A minibinder on the sheet edge of a transposase-like protein

The binder covers an exposed edge of the target's beta sheet, along with part of the sheet's face and the loops beside it. One binder strand pairs with that edge, and the following helix lies across the face.

The target, a transposase-like protein or possibly one domain of it: MVKEYHTSSSVSILIYHLVWVTKYRNKALDHETRRMLDRKIREILEENSCKAEALTVMPNHVHLEVAMPPWMSVTVLIKKLKGTTARWLFKQKPELREQFYHHHLWSPSYFARTVGNCSEETIKHYVETQWERPYK

The starting binder, 74 residues long: SLEEEIEEIAKAGGLKYVATEDKDGNVRLTVLDSEDNVLLLLFFNRKDPEKDMMKKLAKEELREIVKERREAAQ

Folding the sequences together gives this model.
Amino acid sequence: MVKEYHTSSSVSILIYHLVWVTKYRNKALDHETRRMLDRKIREILEENSCKAEALTVMPNHVHLEVAMPPWMSVTVLIKKLKGTTARWLFKQKPELREQFYHHHLWSPSYFARTVGNCSEETIKHYVETQWERPYK
Amino acid sequence: SLEEEIEEIAKAGGLKYVATEDKDGNVRLTVLDSEDNVLLLLFFNRKDPEKDMMKKLAKEELREIVKERREAAQ
């Protein structure tokens, strides 16, 4: 099914800066785990019509600048990112699960701010690449 | 309080401040422009020990938002 996307001046892709933290700022994310999370977060974003403009996974928190289509809610996205990564990571690394209070990877707290809008040309490119299905 | 400081910064910048809290202590703090576009969102639980760090981050980012908007208006 082909979905047509209007990129007129009245429709824009928003860029958000998101920050969330491990439960109790537990510094359990070693280098390998952070690289795994980086890849998984990018994968989840692509599956949800989003793109990471910048992503840094630190030992106890994540910074993400994400381009989102206008129909995407930041609240919905952050909930999906937290839930999916936590379940996935603990499946990949069961021993890591025991390092977190009540087996919760992430704190419920998060921060989001708008950073800016994309140009019409950037929006068109973003739309075209979303419908071509990422080959990863 | 950090929440009152955030509200003061928003109002001084000509922005709207909305905060809601549910029965479980979950707080959603939102700063909006005059057209009701969301500029900043902070979500935290009052029992979360990380809440104050997140509030401080939100305050610092709000100051940047106000500065950016003032410079863009020049």
């Amino acid at each position: 099914m082909v979905k047509e996307y209007h990129t007129s001046s009245s429709v824009s892709i928003l860029i958000y800066h998101l920050v969330w933290v491990t439960k109790y700022r537990n510094k359990a994310l070693d280098h390998e785990t952070r690289r795994m999370l980086d890849r998984k977060i990018r994968e989840i974003l692509e599956e949800n019509s989003c793109k990471a403009e910048a992503l840094t996974v630190m030992p106890n928190h994540v910074h993400l600048e994400v381009a989102m289509p206008p129909w995407m809610s930041v609240t919905v996205l952050i909930k999906k990112l937290k839930g999916t990564t936590a379940r996935w990571l603990f499946k990949q690394k069961p021993e890591l699960r025991e390092q977190f209070y009540h087996h919760h990877l992430w704190s419920p707290s998060y921060f989001a701010r708008t950073v800016g809008n994309c140009s019409e040309e950037t929006i068109k490119h973003y739309v075209e690449t979303q419908w071509e299905r990422p080959y990863k | 309080s950090l929440e009152e400081e955030i509200e003061e910064i928003a109002k001084a910048g000509g922005l709207k401040y909305v905060a809601t809290e549910d029965k479980d202590g979950n707080v959603r703090l939102t700063v909006l422009d005059s057209e009701d576009n969301v500029l900043l969102l902070l979500f935290f639980n009052r029992k979360d020990p990380e809440k104050d760090m997140m509030k401080k981050l939100a305050k610092e980012e709000l100051r940047e938002i106000v500065k950016e908007r003032r410079e863009a208006a020049q």

All structures and binding changes here come from a computer model that scores predicted interfaces, and none is measured. Each mutant is built on, and compared with, the best design so far, called the reference. Changes are always in the binder, and the residues they contact belong to the target.

We begin with phenylalanine 43 to alanine and alanine 58 to leucine. Phe43, on the pairing strand, rests against the target's Tyr110 and hydrogen bonds with it backbone to backbone. Ala58, in the helix, sits against Phe111. The mutant ranks far worse, and the model cannot place it reliably on the target. Removing a ring may leave a gap, and enlarging the alanine may crowd Phe111, but the effects cannot be separated.

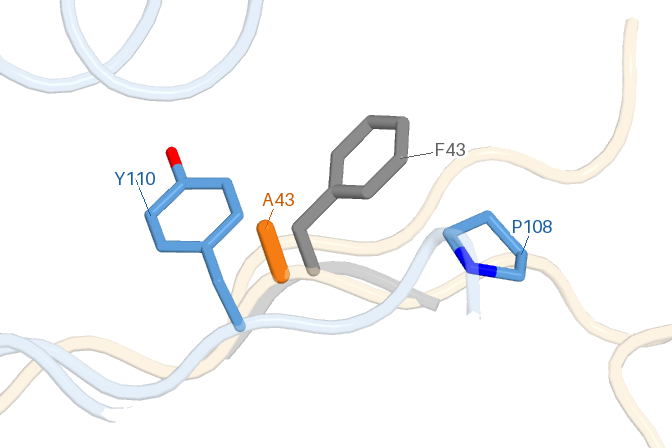
Phenylalanine 43 to alanine near the target's Pro108 and Tyr110, with the old side chain gray, the new one orange and target residues blue. Here and below, any dashes link polar atoms that lie close in one sampled model; the discussion ignores those that don't recur across predictions.

Two helix changes come next, lysine 51 to alanine and glutamate 64 to lysine. Lys51 has no lasting contact, and Glu64 only grazes the target's Arg113. The result is a predicted gain, and this mutant becomes the reference. Ala51 brushes Ser109, while Lys64 brushes Arg113 and Tyr126. Such faint contacts do not explain the improvement.

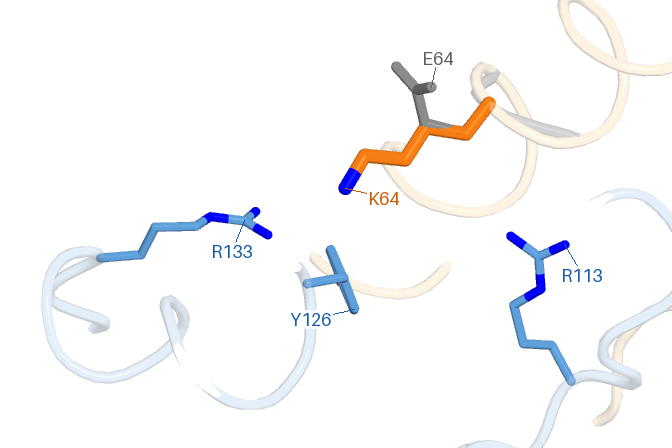
Glutamate 64 to lysine, with the target's Arg113, Tyr126 and Arg133.

Now take arginine 28 to valine and glutamate 61 to valine. Arg28, on another binder strand, hydrogen bonds to the target's Thr75. Glu61, in the helix, lies against Phe111, forms a salt bridge with Arg113 and hydrogen bonds to Tyr126. This mutant is inferior by the score. Val28 loses touch with the target, Val61 makes only nonpolar contact with Phe111 and Ile123, and the binder's Glu68 also loses its bridge to Arg113. Leaving that arginine without acidic partners is a plausible cost.

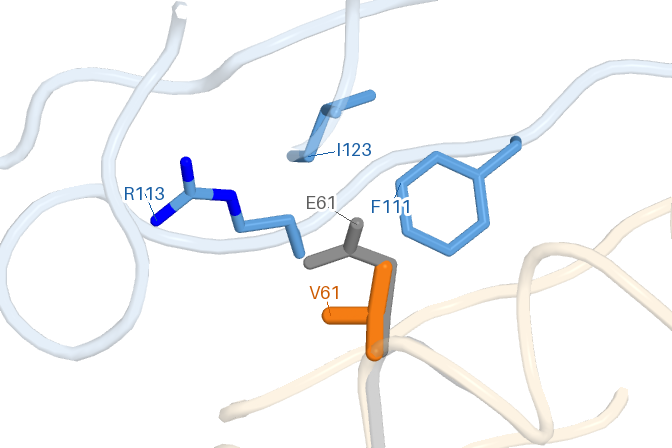
Glutamate 61 to valine, with the target's Phe111, Arg113 and Ile123.

Another mutant combines phenylalanine 43 to tyrosine with alanine 51 to tyrosine. In the reference, Phe43 lies against the target's Pro108 and Tyr110, and Ala51 just reaches Ser109. It ranks worse. Tyr43 keeps the old contacts and Tyr51 finds no steady partner, but the binder's Asp48 loses its hydrogen bonds to Ser107 and Ser109. The added bulk may unsettle the binder loop that carries this aspartate.

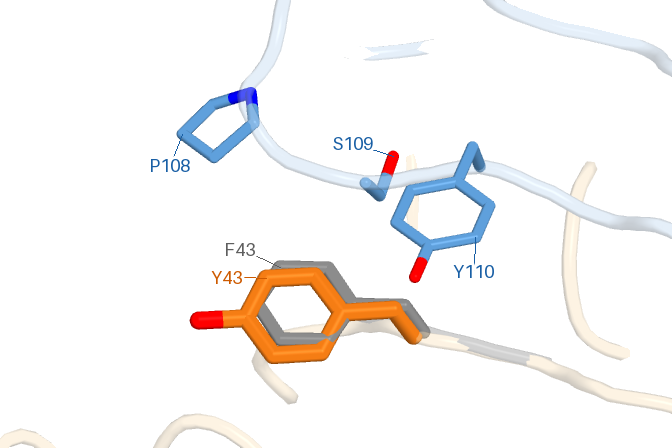
Phenylalanine 43 to tyrosine, with the target's Pro108, Ser109 and Tyr110.

Consider glutamate 50 to methionine, alanine 58 to methionine and glutamate 60 to tyrosine. Glu50, in the loop before the helix, touches the target's Val21, Arg25 and Ser107 and hydrogen bonds to the Arg25 backbone. Ala58 meets Phe111, and Glu60 has no regular partner. By the score the mutant is about level, so the reference stays. Met50 still lies against Val21 and Arg25 without the hydrogen bond, Met58 meets Phe111, and Tyr60 remains uninvolved. These positions seem tolerant here, though gains and losses could be cancelling.

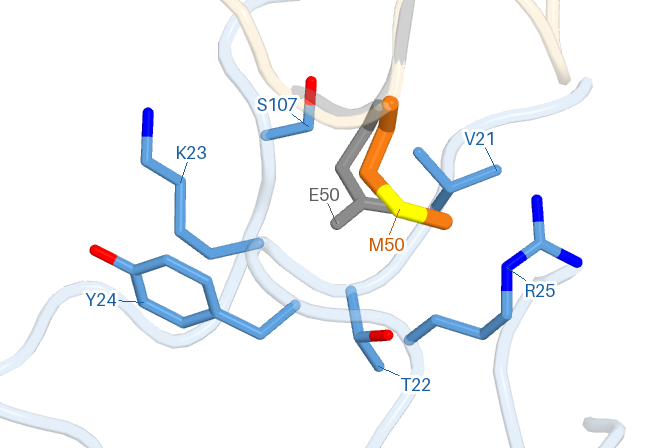
Glutamate 50 to methionine, with the target's Val21 through Arg25 and Ser107.

Phenylalanine 43 to asparagine comes with glutamate 68 to valine. The ring at 43 covers the target's Pro108 and Tyr110, and Glu68, late in the helix, pairs with Arg113. A large predicted loss follows. Asn43 keeps the backbone pairing and adds a hydrogen bond to Tyr110 but no longer reaches Pro108, and Val68 loses the salt bridge. A small polar group probably replaces the ring poorly, although the missing charge may matter too.

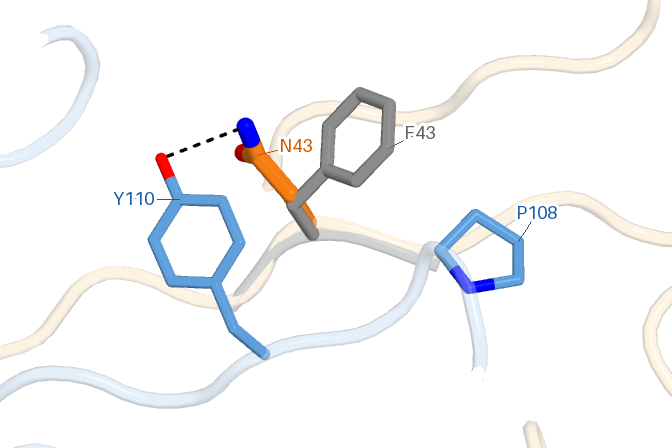
Phenylalanine 43 to asparagine, with the target's Pro108 and Tyr110.

We turn to leucine 42 to isoleucine and methionine 53 to glutamine. Leu42, on the pairing strand, hardly reaches the target's Tyr110, and Met53, in the helix, rests on Val21. This mutant is superior by the score and takes over as the reference. Ile42 settles against Phe111, and Gln53 hydrogen bonds to His61. The binder's Leu57 now also meets His61, and its Glu61 bonds to His17. Beta-branched residues suit strands, and an amide suits a histidine neighbor, so either change could be helping.

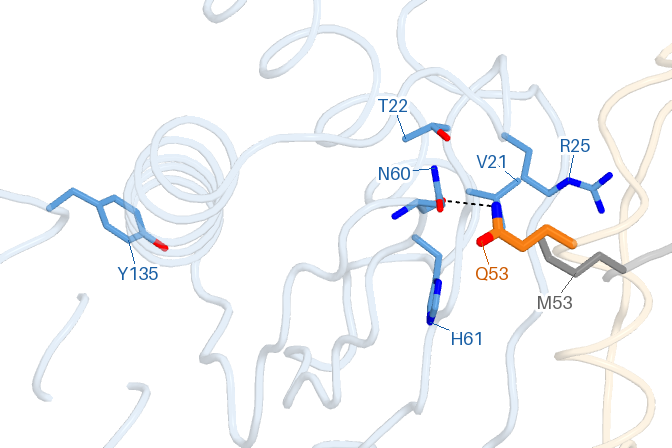
Methionine 53 to glutamine, with target residues including Val21, Arg25, Asn60 and His61.

Next are leucine 41 to phenylalanine and leucine 57 to phenylalanine. Leu41 pairs through its backbone with the target's Ala112, and Leu57 leans from the helix onto His61. The pair ranks worse. Phe41 adds packing with Val74, Tyr110 and Ala112, and Phe57 lies on Val19 and Phe111, but the hydrogen bonds to the target's His61 and His17 disappear. The extra nonpolar contact apparently fails to repay those losses.

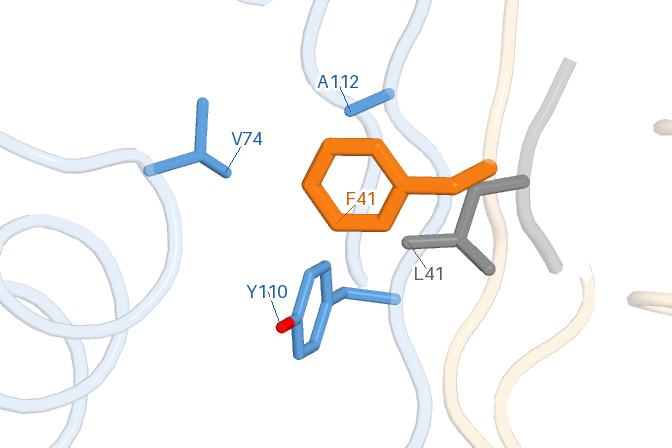
Leucine 41 to phenylalanine, with the target's Val74, Tyr110 and Ala112.

Isoleucine 42 to leucine, a reversion, is joined by glutamate 50 to aspartate. Ile42 contacts the target's Phe111, and Glu50 now lies along Lys23 and Tyr24. The model predicts a loss. Asp50 forms a salt bridge with Arg25 and bonds to the Tyr24 backbone, yet Leu42 lets go of Phe111, and the binder's Gln53 and Leu57 leave His61. This fits a role for isoleucine in seating the binder, without isolating it.

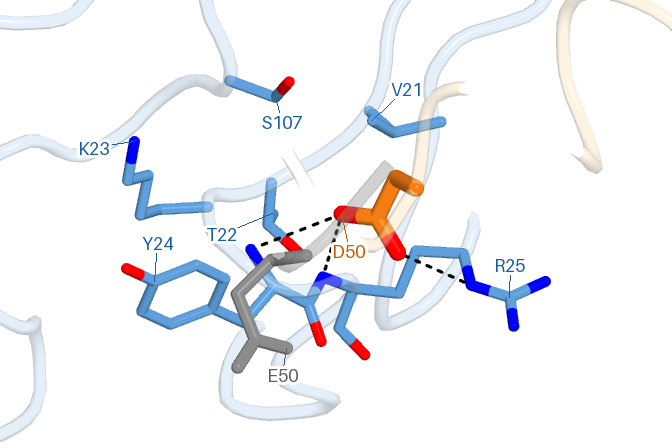
Glutamate 50 to aspartate, with the target's Val21 through Arg25 and Ser107.

On the pairing strand we then have leucine 41 to methionine, phenylalanine 43 to tyrosine and phenylalanine 44 to serine. Leu41 pairs with the target's Ala112, Phe43 covers Pro108 and Tyr110, and Phe44 grazes Ser109. The mutant is far inferior by the score. Backbone pairing survives and Met41 touches Tyr110, but Tyr43 misses Pro108, and the binder's Ile42 leaves Phe111. Ser44 still grazes Ser109, so losing that ring may matter more within the binder's own fold.

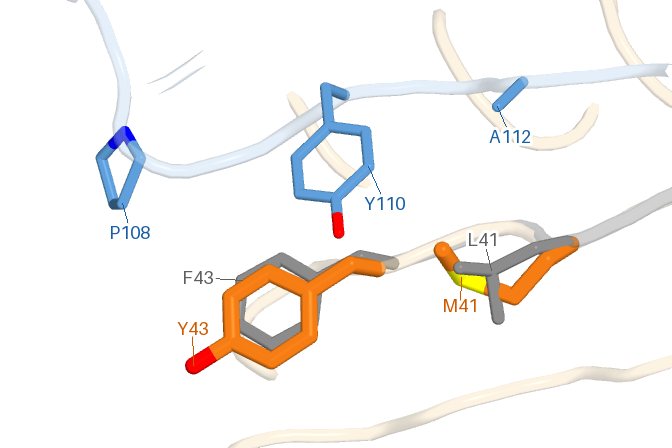
Leucine 41 to methionine and phenylalanine 43 to tyrosine, with the target's Pro108, Tyr110 and Ala112.

Take arginine 28 to glutamine, phenylalanine 43 to isoleucine and alanine 58 to glutamine. Arg28 now only skims the target's Tyr110, Phe43 lies on Pro108 and Tyr110, and Ala58 faces Phe111. This combination ranks far worse, with no dependable bound arrangement. As in the first mutant, the ring at 43 goes while position 58 grows, and either could be responsible.

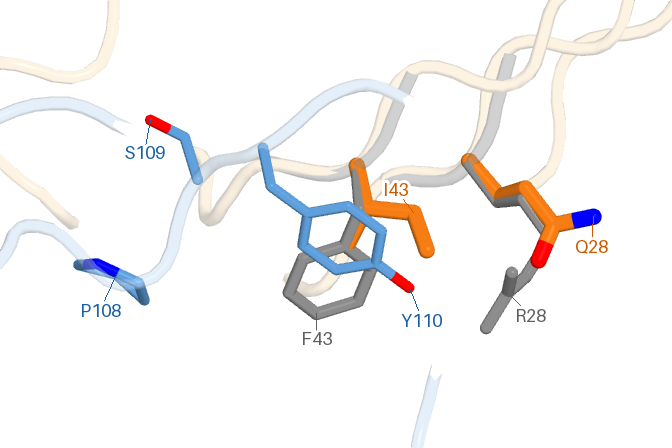
Phenylalanine 43 to isoleucine and arginine 28 to glutamine, with the target's Pro108, Ser109 and Tyr110.

Within the helix, leucine 57 to phenylalanine is paired with alanine 58 to methionine. The old residues touch the target's His61 and Phe111, respectively. The predicted loss is large. The binder shifts, Phe57 takes up Phe111, Met58 holds no steady contact, and the hydrogen bonds to His61 and His17 break. Since Met58 appears in an earlier neutral mutant, the likelier trouble is Phe57, or two bulky neighbors together.

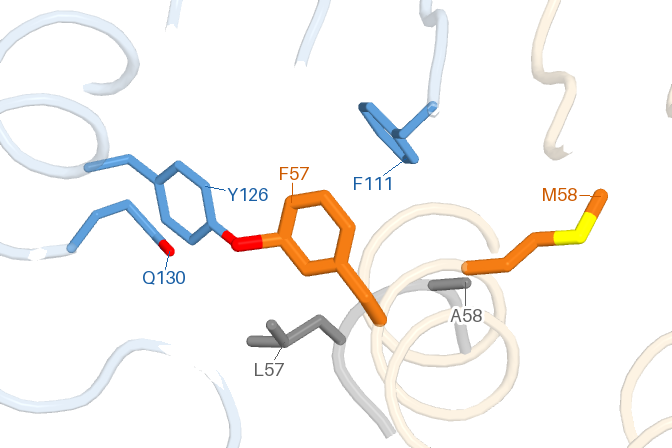
Leucine 57 to phenylalanine and alanine 58 to methionine, with the target's Phe111, Tyr126 and Gln130.

Also in the helix are glutamine 53 to arginine, methionine 54 to isoleucine and lysine 55 to leucine. Gln53 bonds to the target's His61, Met54 lies among Val21, Ser109, Tyr110 and Phe111, and Lys55 has no stable contact. The mutant ranks better and is carried forward as the reference. Arg53 stretches along Val21 and Arg25, hydrogen bonding to Thr22 and to the backbones of Thr22 and Asn60. Ile54 trades Val21 for Val19, and Leu55 stays clear of the target. The arginine's bonds may outweigh repulsion from Arg25, though credit belongs to the set.

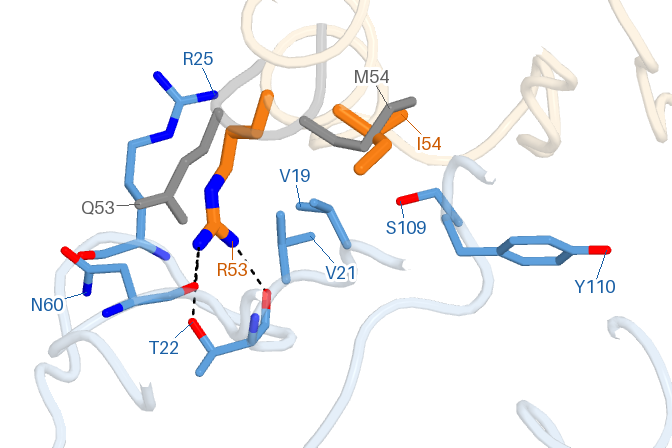
Methionine 54 to isoleucine and glutamine 53 to arginine, with target residues including Val19, Val21, Thr22, Arg25 and Asn60.

Now come phenylalanine 43 to proline and arginine 53 to glutamine. Phe43 covers the target's Pro108 and Tyr110, while Arg53 bonds to Thr22 and Asn60. By the score this is far inferior. Pro43 keeps contact and a backbone bond with Tyr110 but loses Pro108, and Gln53 merely rests on Val21. Proline has no backbone NH and fits strands poorly, which probably compounds the loss of the arginine's bonds.

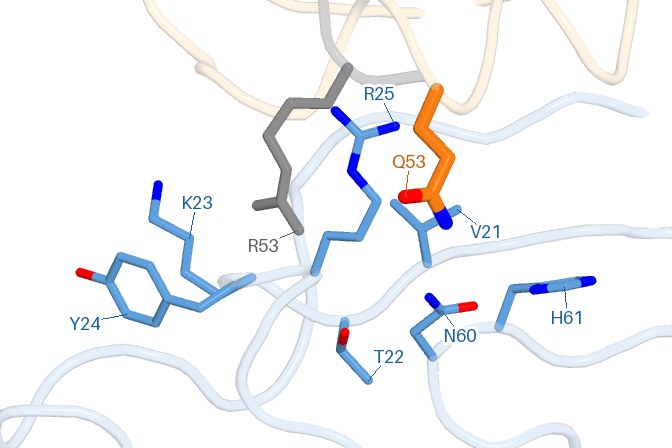
Arginine 53 to glutamine, with the target's Val21 through Arg25, Asn60 and His61.

Arginine 53 to asparagine accompanies leucine 57 to phenylalanine. Arg53 reaches the target's Thr22 and Asn60, and Leu57 lies on His61 and Phe111. We see a large predicted loss. Asn53 scarcely touches Val21 and seems too short to replace the arginine. Phe57 adds Val19 to the leucine's contacts, again in a mutant that falls behind.

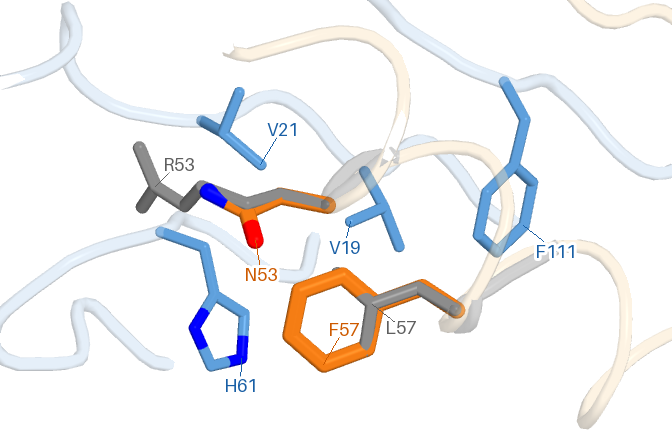
Arginine 53 to asparagine and leucine 57 to phenylalanine, with the target's Val19, Val21, His61 and Phe111.

Consider valine 38 to asparagine with isoleucine 42 to tyrosine. Val38, just before the pairing strand, makes a backbone hydrogen bond to the target's Thr114, and Ile42 sits on Phe111. The mutant ranks far worse. Tyr42 still meets Phe111, but Asn38 only brushes Thr114, and the binder's Leu39 loses its backbone pairing there. Contacts with His61 and His17 also go, suggesting that both strand and helix are less well seated.

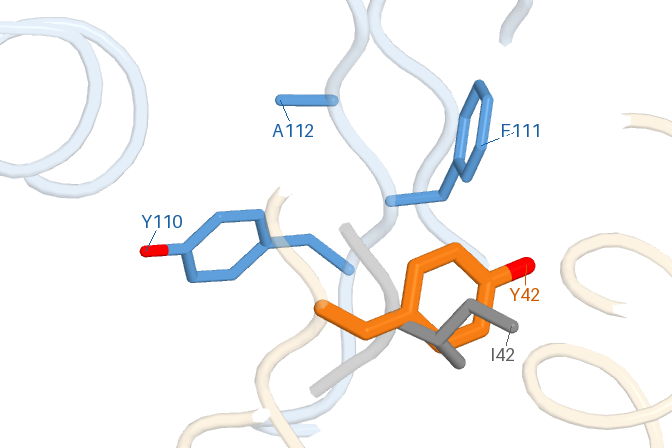
Isoleucine 42 to tyrosine, with the target's Tyr110, Phe111 and Ala112.

The best design overall is therefore the reference carrying Ile42, Ala51, Arg53, Ile54, Leu55 and Lys64. It ranks far better than the start, and the model is confident in its predicted interface.

Its sequence: SLEEEIEEIAKAGGLKYVATEDKDGNVRLTVLDSEDNVLLLIFFNRKDPEADRILKLAKEELRKIVKERREAAQ

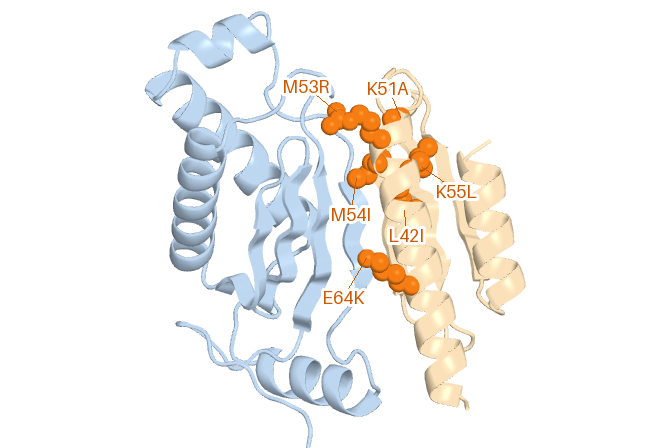
The final complex, with the target pale blue, the binder pale orange and side chains that differ from the start as orange spheres.

For this target, the predictions favor a binder strand whose positions 39, 41 and 43 pair with the backbone of the target's Thr114, Ala112 and Tyr110. They favor phenylalanine at 43 over Pro108 and Tyr110, and compact nonpolar side chains around Phe111: isoleucine at 42 and 54, leucine at 57 and alanine at 58. At the rim, they favor a long hydrogen bond donor, arginine, at 53 to reach Thr22 and Asn60, aspartate at 48 beside Ser107, and glutamates at 61 and 68 for Arg113.

They disfavor replacing Phe43, putting phenylalanine at 57, shortening Arg53, removing the acids near Arg113 and loosening the pairing at Thr114. Because every mutant combines changes, these preferences are inferences, firmest where the pattern recurs, as at positions 43 and 57.